Muconolactone Delta-isomerase is a bacterial enzyme involved in breaking down aromatic compounds, and here it is the target of a nanobody. The site is a largely helical surface with adjoining loops, where charged side chains mix with aromatic and aliphatic ones.

Target sequence: MALFHVRMDVAIPRDLDPKVRDETIAKEKAYSQELQRSGKWPEIWRIVGQYSNISIFDVESADELHEILWNLPLFPYMNIEIMPLTKHGSDVK

Starting nanobody: QVQLVETGGGLVQPGGSLRLSCTASGFEYRPFLWTWYRQAPGKQRELVAVIIIIGGSTNYTDSVRGRFTISRDNTKNMVYLQMNSLKPEDTAVYYCNVGNSPSWGQGTQVTVSS

Folding the sequences together gives this model.
């Protein structure tokens, strides 16, 4: 188990063919939902007012996280920031 | 540089079936998302089917839903497109792709004609 906080900021070019844009967004949604259902992507939150999210990934390694992010259909249009996490000593769980 | 090889195309009559195959190599990171596209003469390349490897979820463009099935070989880096009840409007060059790779294979021609 390795936890990562990931911020993704998405900037799709305004002049991208609308058909290509819509197809890519549909692929992204299906992909992210599959990873969420698998337990590898337990949290995704809209950053209010931005085409951006804050996410928590629960994966085996940094290598696995990298594979997941690299395969995002919207990856070419993303700025991604990653912060590794671990359990806090004050955690009551 | 990802290498993609599509096979299995051919000439069939309306109502017929074909099974396309795609192999991928040269990827640095294992692909989790495989896609079939097609391009008819004079038209833009369009998405046909998607499979996401982790859970096996599939998605299809409306015009092929119920007729085409995307699947994968669990023991190889291969995916298939089973095409049933083929129609003349399915005539196109079919391409596969992995992830967000900018690389394309030569494709495989599917022609549905009486």
């Amino acid at each position: 188990m390795a936890l990562f906080h990931v911020r993704m900021d998405v900037a799709i070019p305004r002049d991208l063919d609308p058909k290509v844009r819509d197809e890519t967004i549909a692929k992204e949604k299906a992909y992210s939902q599959e990873l969420q259902r698998s337990g590898k992507w337990p949290e995704i939150w809209r950053i209010v007012g931005q085409y951006s999210n804050i996410s928590i990934f629960d994966v085996e390694s940094a290598d696995e996280l990298h594979e997941i992010l690299w395969n995002l259909p919207l990856f070419p249009y993303m700025n991604i920031e990653i912060m590794p996490l671990t359990k806090h000593g004050s955690d009551v769980k | 540089q990802v290498q993609l090889v599509e096979t299995g195309g051919g000439l069939v009559q309306p109502g017929g079936s074909l099974r396309l195959s795609c192999t991928a190599s040269g990827f640095e990171y294992r692909p989790f998302l495989w896609t079939w596209y097609r391009q008819a003469p004079g038209k833009q390349r369009e998405l046909v089917a998607v499979i996401i490897i982790i859970g096996g979820s599939t998605n299809y463009t409306d015009s092929v839903r119920g007729r085409f099935t995307i699947s994968r070989d669990n023991t190889k880096n291969m995916v298939y497109l089973q095409m049933n009840s083929l129609k003349p409007e399915d005539t196109a060059v079919y391409y596969c792709n992995v992830g967000n790779s900018p690389s394309w294979g030569q494709g495989t021609q599917v022609t549905v004609s009486s």

All structures and binding outcomes here are predictions from computer models of the complex, not measurements. Numbering runs sequentially along each chain rather than following an antibody scheme. Mutations are always in the nanobody, and each mutant is built from and compared with the incumbent, the best design so far. The first incumbent is the starting nanobody, which the modeling cannot place reliably on the target.

Q: What happens with I52->W in CDR2 and N100->D in CDR3?

A: The pair is predicted to weaken binding and is dropped. Neither design docks convincingly, so contacts cannot tell us whether the larger ring or the added charge matters.

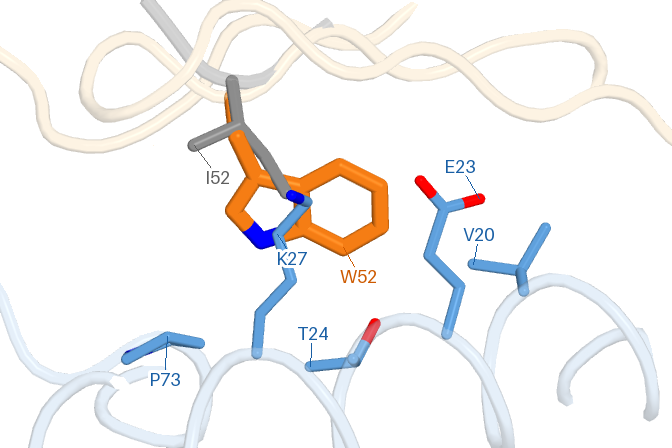
I52->W near target V20, E23, T24, K27 and P73, with the old binder laid onto the new pose; close-ups show the old side chain gray, the new one orange and target residues blue. The close-ups each come from a single predicted structure, whose polar contacts are dashed; the description keeps to bonds found in a majority of the models.

Q: What does E28->P do in CDR1?

A: The predicted effect is positive, and this mutant becomes the incumbent. The proline makes no consistent contact with the target, so any explanation is indirect: it may stiffen the loop, or help by removing a negative charge.

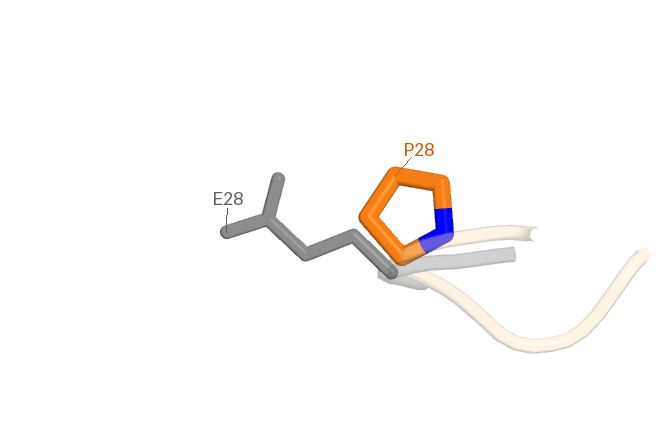
E28->P, with no target residue close enough to draw.

Q: How does P31->I, also in CDR1, fare?

A: It is predicted to strengthen binding greatly and is carried forward. Both side chains merely graze target N71. Elsewhere, binder R30 settles against target E67, binder V50 meets target K27 as binder L33 leaves it, and the backbone of framework L47 hydrogen-bonds to target E23. Replacing proline may let the loop take a shape that seats the nanobody better.

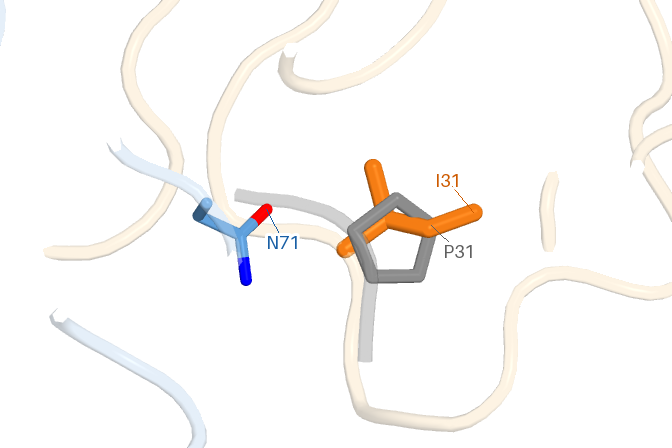
P31->I beside target N71.

Q: What about F27->Y and F32->L together in CDR1?

A: Predicted binding is essentially unchanged, so the incumbent stays. The tyrosine adds a hydrogen bond to target N71 but gives up the phenylalanine's contact with target W70. Leucine 32 still lies against target Y31, E67, I68 and N71, and keeps its backbone hydrogen bond to N71. Binder I54 shifts from target K40 to I68. The mutations may each be harmless, or may offset one another.

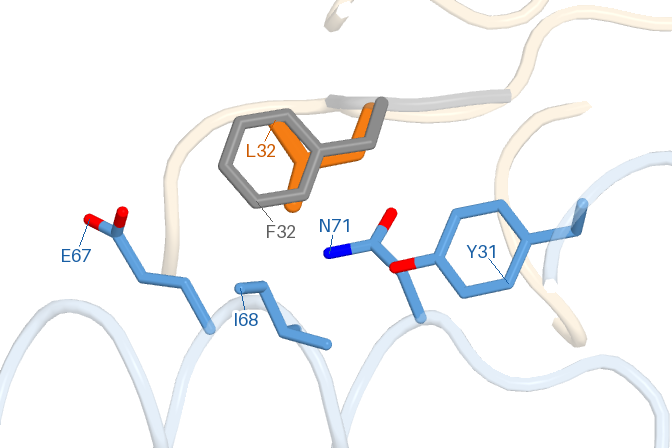
F32->L among target Y31, E67, I68 and N71.

Q: What follows from Y29->S and T35->I in CDR1?

A: The predicted effect is strongly negative, and the pair is discarded. In the incumbent, Y29 hydrogen-bonds to target H66 and rests against H66, E67 and W70, while T35 touches target K27. The mutant has no dependable placement. Losing the broad ring is a plausible cause, but the two mutations cannot be separated.

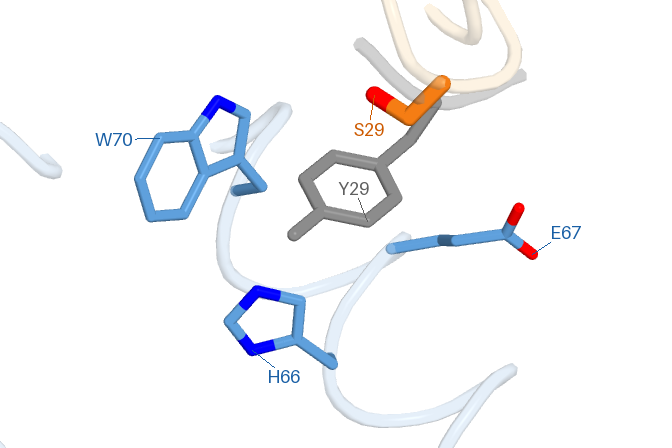
Y29->S laid onto the earlier design's pose, near target H66, E67 and W70.

Q: What comes of L33->I in CDR1 with I52->Y in CDR2?

A: Together they are predicted to strengthen binding, giving a new incumbent. Each keeps its predecessor's target partners: Y31 and P73 for position 33, and A30, Y31 and E34 for position 52. Binder T35 gains a hydrogen bond to target K27, and the backbone of binder S57 gains one to target E34, while binder V50 loses touch with K27. The new shapes may align these polar neighbors better, though neither mutation can be credited alone.

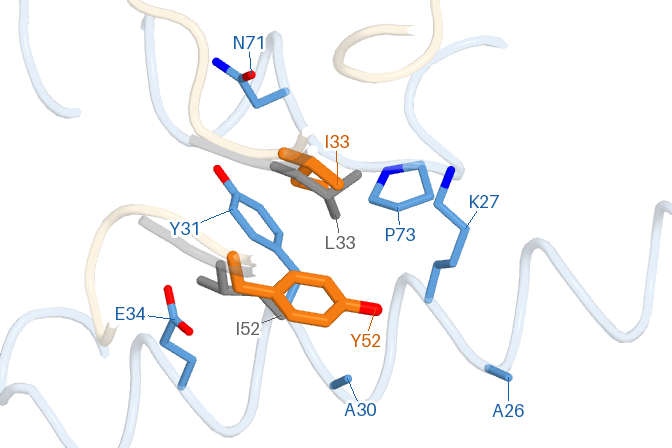
I52->Y and L33->I with target A26, K27, A30, Y31, E34, N71 and P73.

Q: How do P28->E in CDR1 and I53->P in CDR2 affect the complex?

A: They are predicted to weaken binding sharply and are not kept. P28 by now lies against target W70, whereas glutamate only brushes target E67, a like charge. Binder F27 loses target W70 and N71, and binder R30 loses its salt bridge to target E64. Proline 53 reaches target Y31, where isoleucine had no stable contact, and binder I54 picks up target E34. The CDR1 losses fit the earlier preference for proline at 28, but the new proline could also contribute.

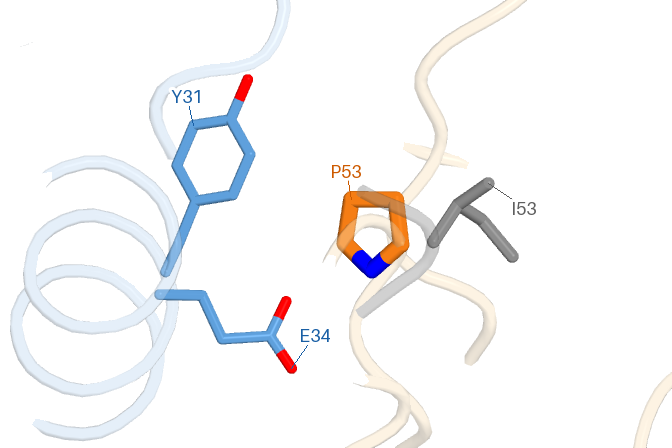
I53->P near target Y31 and E34.

Q: What is the outcome of R30->M in CDR1 with G99->R in CDR3?

A: Predicted binding is far weaker, and the incumbent stands. R30 forms salt bridges with target E64 and E67, and its backbone hydrogen-bonds to E67 and N71. G99 only skims target K27 and N71. The mutant cannot be placed with confidence. Methionine cannot pair with the acidic patch, and arginine at 99 may crowd the interface or repel K27; either could be responsible.

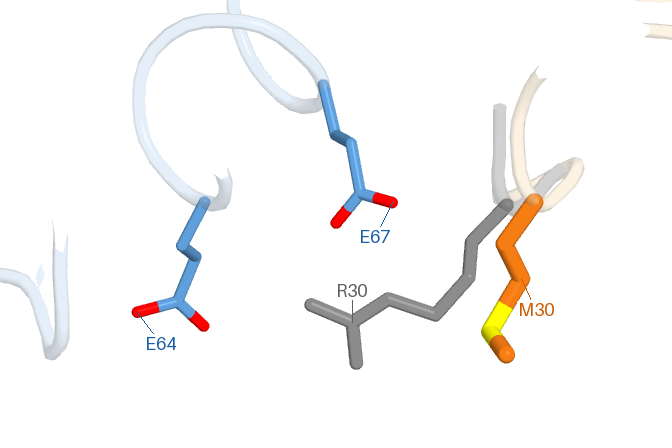
R30->M laid onto the earlier design's pose, near target E64 and E67.

Q: What does I33->V do in CDR1?

A: The predicted effect is negative, so isoleucine stays. Valine still touches target Y31 but no longer reaches target P73. It is only one carbon smaller, which suggests that spanning both nonpolar rings matters.

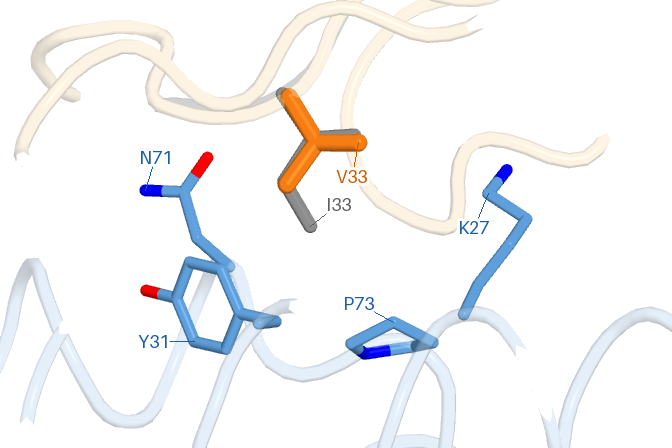
I33->V with target K27, Y31, N71 and P73.

Q: And G55->S in CDR2?

A: This mutation is predicted to weaken binding and is set aside. Serine keeps glycine's backbone hydrogen bond to target E34 and adds a side-chain bond and close contact with it. However, binder S57 loses both its backbone and side-chain bonds to E34. The new hydroxyl seems to displace a better arrangement.

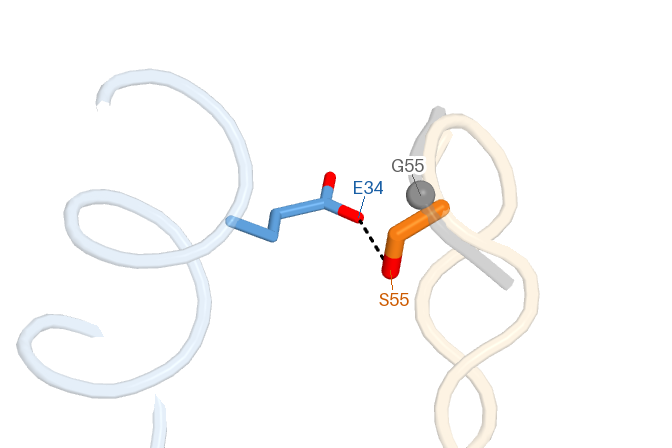
G55->S beside target E34.

Q: How does Y29->R in CDR1 compare?

A: Binding is predicted to weaken, and tyrosine is retained. Arginine still lies along target H66, E67 and W70, but trades the hydrogen bond to H66 for a salt bridge to target D63. Binder V50 regains target K27, yet binder F27 loses target W70 and N71, and binder R30 loses its bridge to target E64. Reaching D63 may pull the loop out of position.

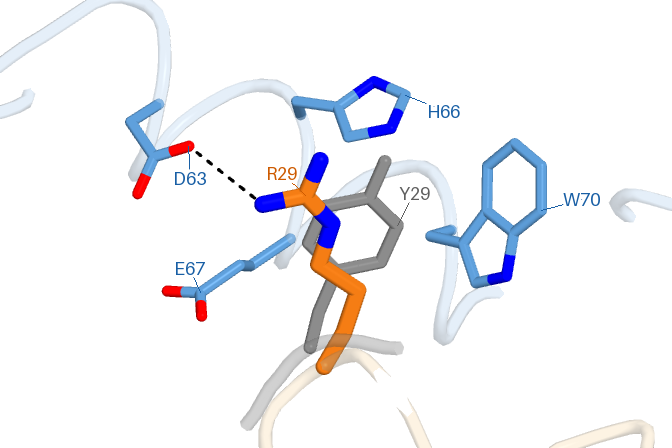
Y29->R with target D63, H66, E67 and W70.

Q: What happens with S57->P in CDR2?

A: The predicted effect is large and negative, so the mutant is dropped. Serine hydrogen-bonds to target E34 through both backbone and side chain, while proline merely rests against it. Proline has neither a backbone NH nor a hydroxyl to offer the carboxylate, which probably explains the result.

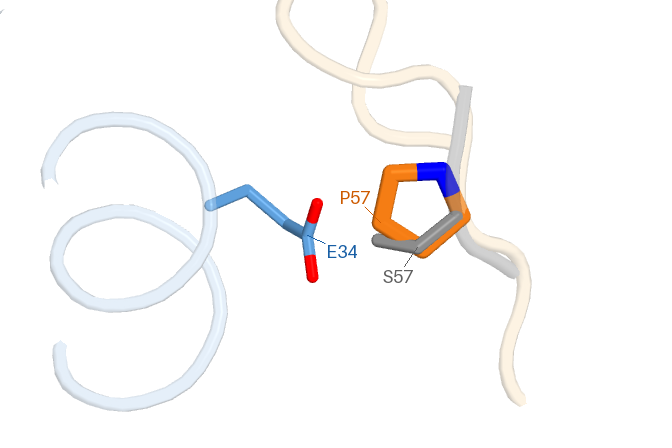
S57->P beside target E34.

Q: What about F32->L in CDR1 combined with Y52->T in CDR2?

A: The combination is predicted to weaken binding severely and is not adopted. Leucine again preserves the contacts of F32. Threonine keeps target Y31 and E34 but falls short of A30. Binder I33 also loses target P73, binder T35 its hydrogen bond to target K27, and binder S57 its backbone bond to target E34. Since F32->L appeared in a neutral pair earlier, Y52->T is the likelier cause, though it is not tested alone.

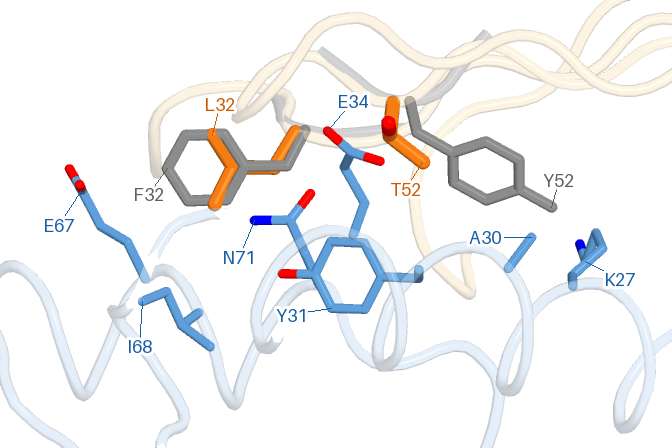
F32->L and Y52->T with target K27, A30, Y31, E34, E67, I68 and N71.

Q: What does I31->N do in CDR1?

A: Predicted binding falls steeply, and isoleucine stays. Although I31 hardly meets target N71, the asparagine mutant has no reliable docked position. Direct contacts do not explain this. With proline also faring poorly, a nonpolar side chain on an ordinary backbone may be what supports the loop.

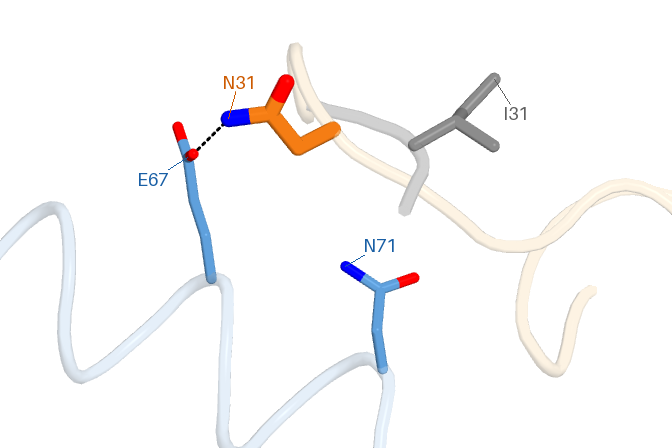
I31->N near target E67 and N71.

Q: How does N100->L in CDR3 fare?

A: It is predicted to weaken binding and is left behind. Asparagine hydrogen-bonds to the backbone of target W70 and L72 and nestles against target P73 and P76. Leucine only grazes W70. Binder F27 and P28 also lose W70, and F27 loses target N71. The amide appears to provide an anchor that a similarly sized hydrocarbon cannot.

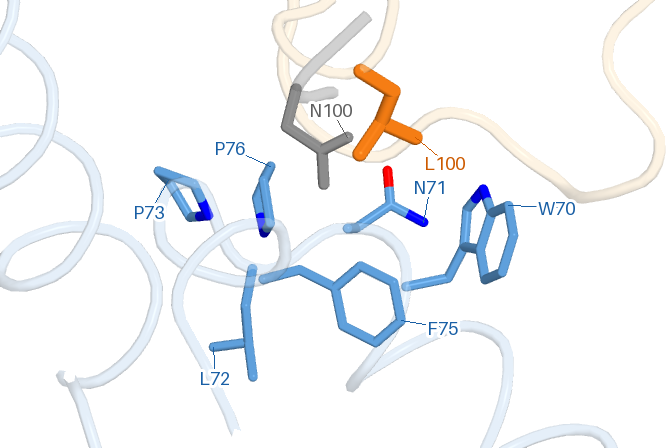
N100->L with target W70, N71, L72, P73, F75 and P76.

Q: What results from Y29->L in CDR1?

A: The predicted effect is heavily negative, and the incumbent remains. Tyrosine's hydrogen bond to target H66 and its contacts with H66, E67 and W70 give way to a complex that cannot be modeled confidently. Being hydrophobic is apparently not enough: like serine, leucine lacks the polar reach that tyrosine has and arginine partly imitates.

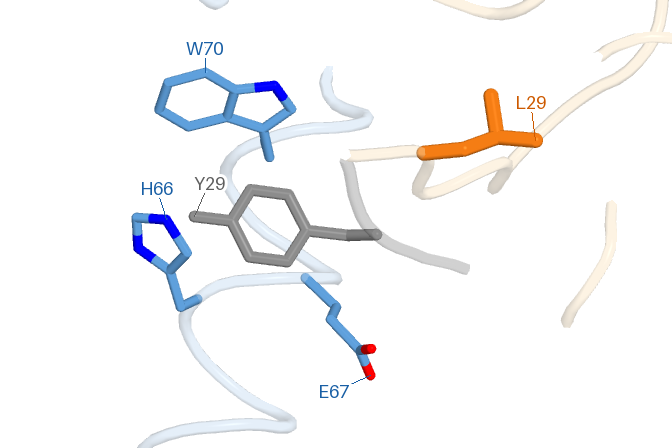
Y29->L laid onto the earlier design's pose, near target H66, E67 and W70.

The best design overall carries E28->P, P31->I, L33->I and I52->Y. It is predicted to bind far better than the starting nanobody, with a confidently modeled interface.

Final nanobody: QVQLVETGGGLVQPGGSLRLSCTASGFPYRIFIWTWYRQAPGKQRELVAVIYIIGGSTNYTDSVRGRFTISRDNTKNMVYLQMNSLKPEDTAVYYCNVGNSPSWGQGTQVTVSS

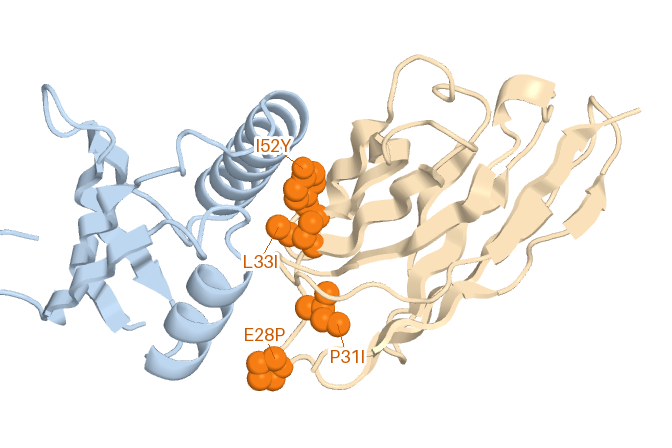
The whole final complex, with the target pale blue, the binder pale orange and side chains that differ from the start as orange spheres.

The predictions favor a binder whose CDR1 carries much of the interface. They support tyrosine at 29 against target H66, E67 and W70, and a positive charge at 30 facing target E64 and E67, although R30 is only changed as part of a pair. Proline at 28 and isoleucine at 31 probably shape the loop. Binder F27 and F32 supply nonpolar surface around target N71, and isoleucine at 33 spans target Y31 and P73.

In CDR2, the models favor tyrosine at 52 over target A30, Y31 and E34, with G55 and S57 hydrogen-bonding to E34. In CDR3, they favor asparagine at 100, bonded to the backbone of target W70 and L72. Binder T35 and framework Y37 add hydrogen bonds to target K27.

The predictions argue against shortening the side chains at 29 and 33, and probably 52, placing asparagine or proline at 31, or removing the hydrogen-bond donors at 57 and 100. They also discourage adding a polar contact, as with R29 or S55, at the expense of those its neighbors already make.